Biochemist: The target is a BlaI/MecI/CopY family transcriptional regulator from Archaeoglobus: MVKRRRVEIGEDISLFSPLEKRIMEYLWENPGSGVSEISNEIKAPLSSVAVTVDRLSESGYLEKKKERKGDRMRFVYYPTVSKTEAERKALEKILDALMEKFGDLVVDYFQRRSENGRR

The starting antibody Fv is: VH: EVQLLQSGAELVRPGALVKLSCKASGFTITDYLIHWVKQRPEQGLEWFGWINSSVRLTIYDPKFQGKASITADTSSNTAYLQLSSLTSEDTAVYYCAGKRTGPWGLAYWGQGTSVTVSS VL: DVLMTQTPLSLPVSLGDQASISCRSSQSLVDGNGNNYLEWYLQKPGQSPKLLIYKASNRYSGVPDRFSGSGSGTDFTLKISRVEAEDLGVYYCFQTLSSTDTFGGGTKLEIK

Where is the site?

Structural biologist: It centres on the target's strand residues Glu63 to Glu67, Phe75, Tyr78 and Pro79, with the Thr80 to Ser82 loop and nearby helices. Every structure and outcome here is a computed prediction, with no assay behind it. Numbering is sequential along each chain, and residues named without VH or VL are the target's.

Biochemist: What does VH L57I do?

Structural biologist: VH Leu57, in CDR-H2, rests against Tyr78. The mutant ranks level with the start, which remains the baseline. Isoleucine also reaches Pro31 and Pro79, to no evident benefit.

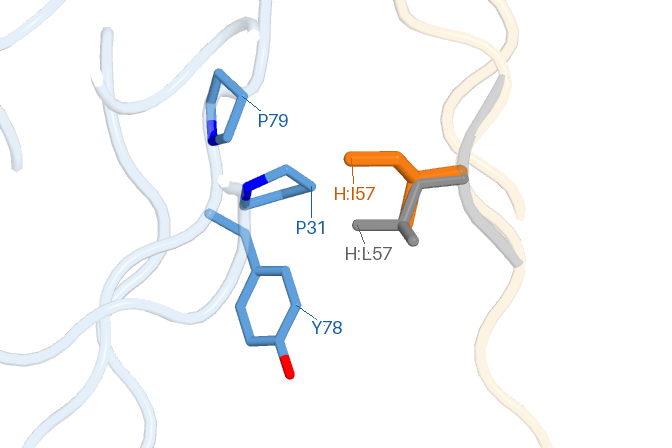
VH L57I beside Pro31, Tyr78 and Pro79, with the old side chain gray, the new orange and target residues blue. Each close-up shows one of several predicted models, with close polar atoms joined by dashes; some don't hold up in repeat predictions, and the text doesn't count them.

Biochemist: And VH L33N with VL D101W?

Structural biologist: VH Leu33 lies against Glu63, and VL Asp101 forms a salt bridge with Lys65. The pair ranks lower and is dropped. Its placement is uncertain, and losing either contact could be responsible.

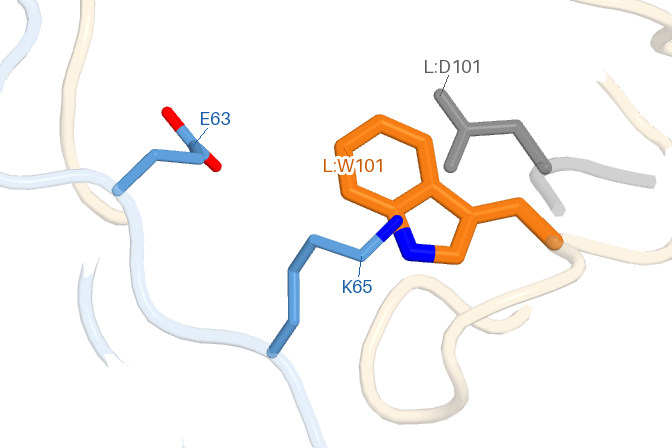
VL D101W, with Glu63 and Lys65.

Biochemist: What about VH T101N, in CDR-H3?

Structural biologist: The threonine touches Gly60 and Thr80 and hydrogen-bonds to Lys89. This mutant is predicted to bind better and becomes the baseline. Asparagine keeps the packing without the hydrogen bond, so the contacts don't explain the gain.

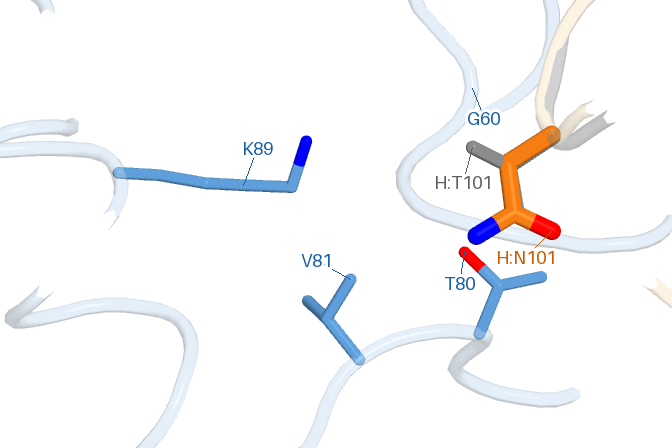
VH T101N among Gly60, Thr80, Val81 and Lys89.

Biochemist: How does VL L97F fare?

Structural biologist: VL Leu97, in CDR-L3, nestles against Lys65, Lys66 and Phe75, and pairs its backbone with that of Lys66. The mutant ranks far lower, so leucine stays. Phenylalanine holds Lys66 and Phe75 but loses Lys65, and VL Asp31 stops packing against Lys64. The ring may be too bulky here.

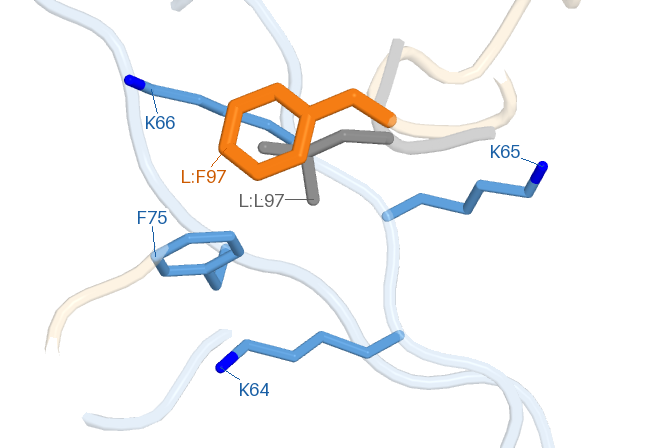
VL L97F near Lys64, Lys65, Lys66 and Phe75.

Biochemist: Then VH V55T with VL S99T?

Structural biologist: VH Val55 contacts Pro79 and Val81, while VL Ser99 shares a backbone hydrogen bond with Lys66. Together the swaps rank higher, and both are kept. VH Thr55 meets Thr80 and Val81, and VL Thr99 meets Lys65, although VH Thr30 and VH Ser54 lose their hydrogen bonds to Glu85. Neither swap can be credited alone.

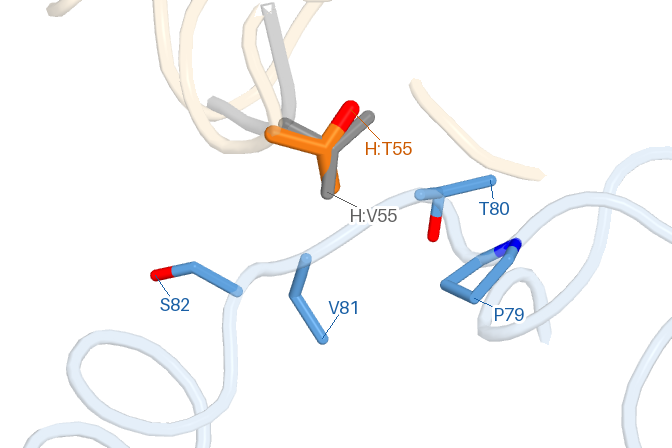
VH V55T beside Pro79, Thr80, Val81 and Ser82.

Biochemist: What happens with VH N101D and VL D31S?

Structural biologist: VH Asn101 leans on Thr80. VL Asp31, in CDR-L1, touches Phe75 and Lys64 and forms a salt bridge with the latter. Predicted binding is far worse, and the baseline stands. No reliable arrangement emerges. Losing the bridge is a plausible cause, but so is the new charge in CDR-H3.

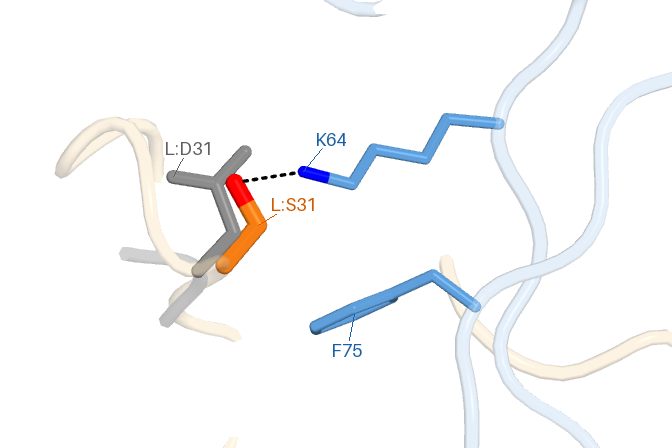
VL D31S, with Lys64 and Phe75.

Biochemist: And VH P103E?

Structural biologist: That CDR-H3 proline only grazes Glu58. The mutant ranks higher and takes over as the baseline. Glutamate finds no lasting partner, and a backbone hydrogen bond from VL Ser28 to Lys66 disappears. The contacts don't account for the gain, though removing proline might let the loop settle differently.

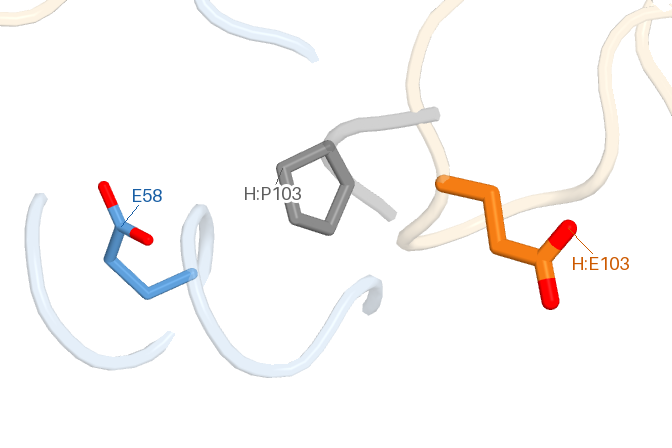
VH P103E, with Glu58.

Biochemist: What of VH S54R with VH I59T?

Structural biologist: VH Ser54 hydrogen-bonds to the Ser82 backbone, and VH Ile59 sits against Tyr78. This mutant ranks far lower and is set aside. It cannot be placed with confidence. Arginine may crowd the target's loop, or threonine may offer the tyrosine too little nonpolar surface.

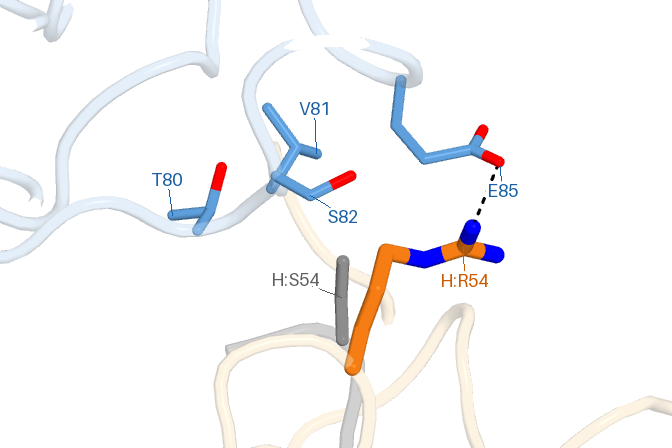
VH S54R, with Thr80, Val81, Ser82 and Glu85.

Biochemist: How about VH N52S, VH L57I and VL S98T together?

Structural biologist: VH Asn52 touches Thr80 and hydrogen-bonds to its backbone, VH Leu57 contacts Tyr78, and the VL Ser98 backbone bonds to Lys65. The trio is predicted to bind better and is carried forward. VH Ser52 preserves both Thr80 contacts, VH Ile57 shifts to Pro31 and Pro79, and VL Thr98 merely brushes Lys65, Lys66 and Met73.

VL Thr99 leaves Lys65, but VH Leu33 now meets Thr80, VH Trp50 meets Tyr78, and VH Ser54 meets Val81. Perhaps VH seats more snugly, though no single swap can claim that, and VH L57I alone is neutral in the starting design.

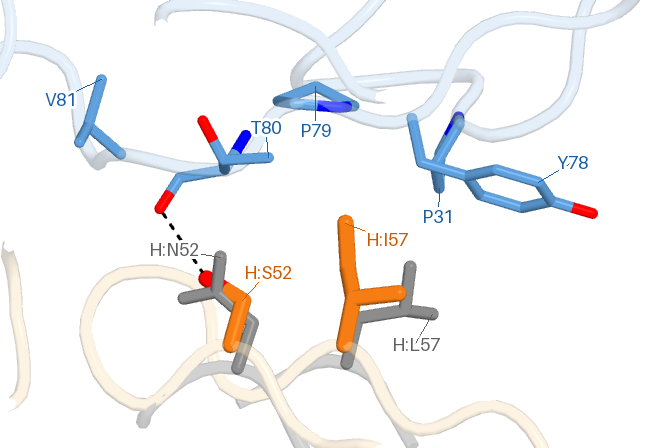
VH N52S and VH L57I, with Pro31, Tyr78, Pro79, Thr80 and Val81.

Biochemist: And VH T30Y, VH S52A and VL L97I?

Structural biologist: VH Thr30 skims Thr80, Val81 and Glu85, VH Ser52 bonds to Thr80, and VL Leu97 lies against Lys66 and Phe75. The ranking hardly moves, so none is kept. Tyrosine reaches Glu85 and Arg88, alanine touches Thr80 without the hydrogen bond, and isoleucine matches leucine. VH Trp50 adds Glu63 and Lys65. Gains and losses may cancel.

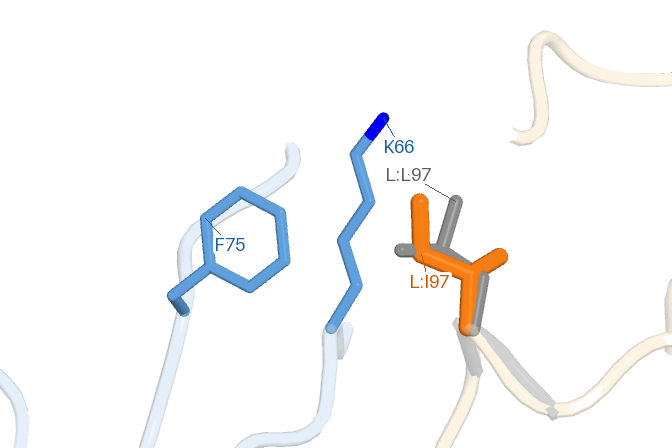
VL L97I beside Lys66 and Phe75.

Biochemist: What does VH K99R do?

Structural biologist: VH Lys99, in CDR-H3, forms a salt bridge with Glu63. Predicted binding is about the same, and lysine stays. Arginine keeps the bridge while VH Trp50 gains contact with Glu63, suggesting that either positive side chain serves.

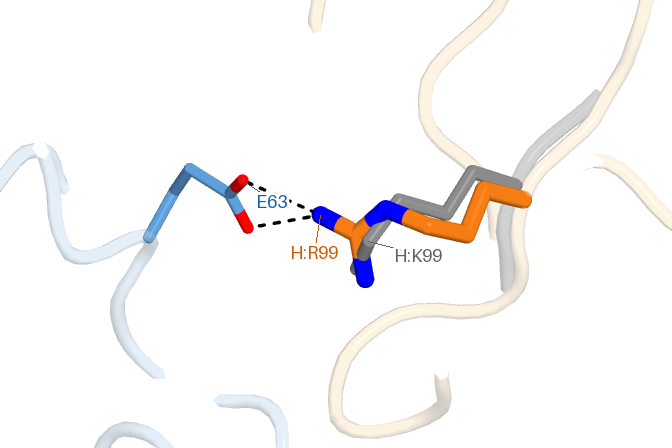
VH K99R, with Glu63.

Biochemist: What about VL Y37N, VL L97A and VL T98Y?

Structural biologist: VL Tyr37 scarcely reaches Lys64, VL Leu97 covers Lys66 and Phe75, and VL Thr98 lightly touches Lys65, Lys66 and Met73. The combination ranks lower and is discarded. Asparagine has no stable contact, alanine retains only the backbone bond to Lys66, and tyrosine lies against Lys66 and Met73.

VL Ser28 and VL Val30 gain backbone bonds to Lys66, but VL Asp31 loses its bridge to Lys64 and VL Asn33 its hydrogen bond to Asp54. Those losses and the missing leucine packing probably outweigh the additions.

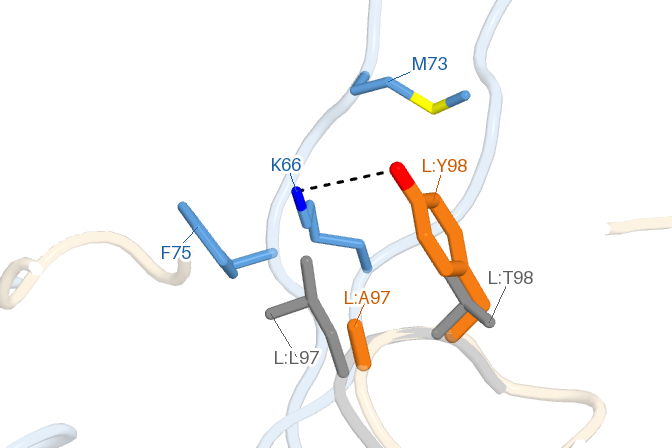
VL L97A and VL T98Y near Lys66, Met73 and Phe75.

Biochemist: And VL L97I by itself?

Structural biologist: The leucine again contacts Lys66 and Phe75. This mutant roughly ties with the baseline, which stands. Isoleucine reproduces the packing and the backbone bond, so an aliphatic side chain of this size seems sufficient.

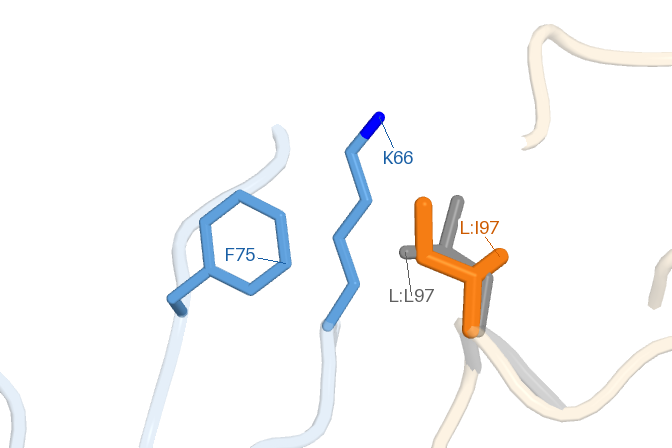
VL L97I, with Lys66 and Phe75.

Biochemist: How does VH K99Y fare?

Structural biologist: It replaces the lysine paired with Glu63. The mutant is predicted to bind far worse and is not kept. Its position is unresolved, but since arginine is tolerated, the lost charge is a likely cause, perhaps along with the ring's bulk.

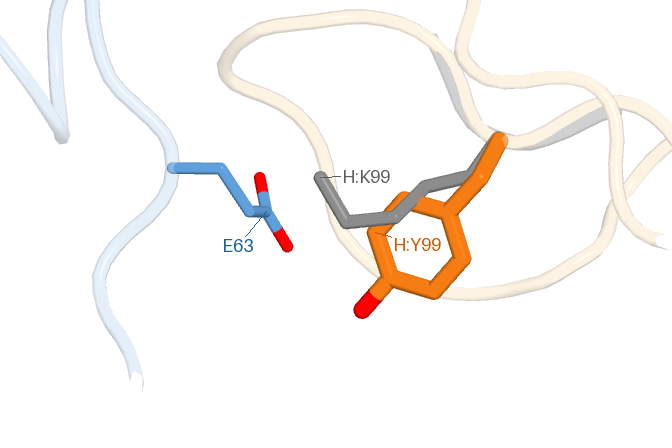
VH K99Y laid onto the baseline's pose, with Glu63.

Biochemist: Which design comes out best overall?

Structural biologist: The one carrying N52S, V55T, L57I, T101N and P103E in VH, and S98T and S99T in VL. It ranks far higher than the start, with a confidently predicted interface: VH: EVQLLQSGAELVRPGALVKLSCKASGFTITDYLIHWVKQRPEQGLEWFGWISSSTRITIYDPKFQGKASITADTSSNTAYLQLSSLTSEDTAVYYCAGKRNGEWGLAYWGQGTSVTVSS VL: DVLMTQTPLSLPVSLGDQASISCRSSQSLVDGNGNNYLEWYLQKPGQSPKLLIYKASNRYSGVPDRFSGSGSGTDFTLKISRVEAEDLGVYYCFQTLTTTDTFGGGTKLEIK

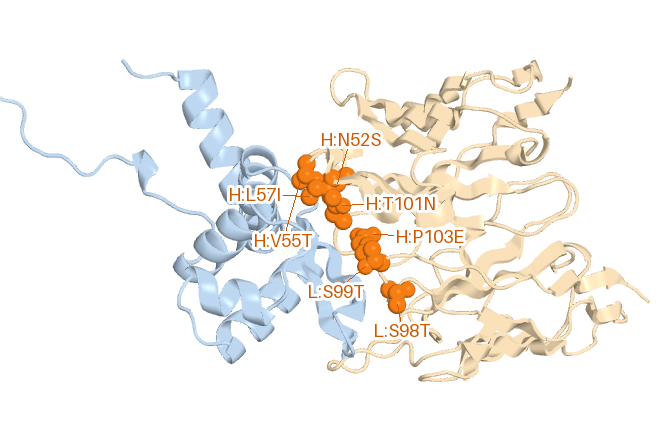
The final complex, with the target pale blue, the binder pale orange and side chains differing from the start as orange spheres.

Biochemist: So what does this target want from a binder?

Structural biologist: The predictions favor complementary charges along the strand: lysine or arginine at VH 99 for Glu63, and aspartates at VL 31 and VL 101 for Lys64 and Lys65, though the evidence for those aspartates comes from paired swaps. At VL 97 they favor leucine or isoleucine against Lys66 and Phe75.

In CDR-H2, small polar residues at VH 52, 54 and 55 hydrogen-bond to the target's backbone from Pro79 to Ser82, while hydrophobic VH Trp50, VH Ile57 and VH Ile59 cover Pro31, Tyr78 and Pro79. The predictions argue against phenylalanine at VL 97 and against removing those three salt bridges. Alanine at VL 97 and arginine at VH 54 are also suspect, but appear only alongside other swaps.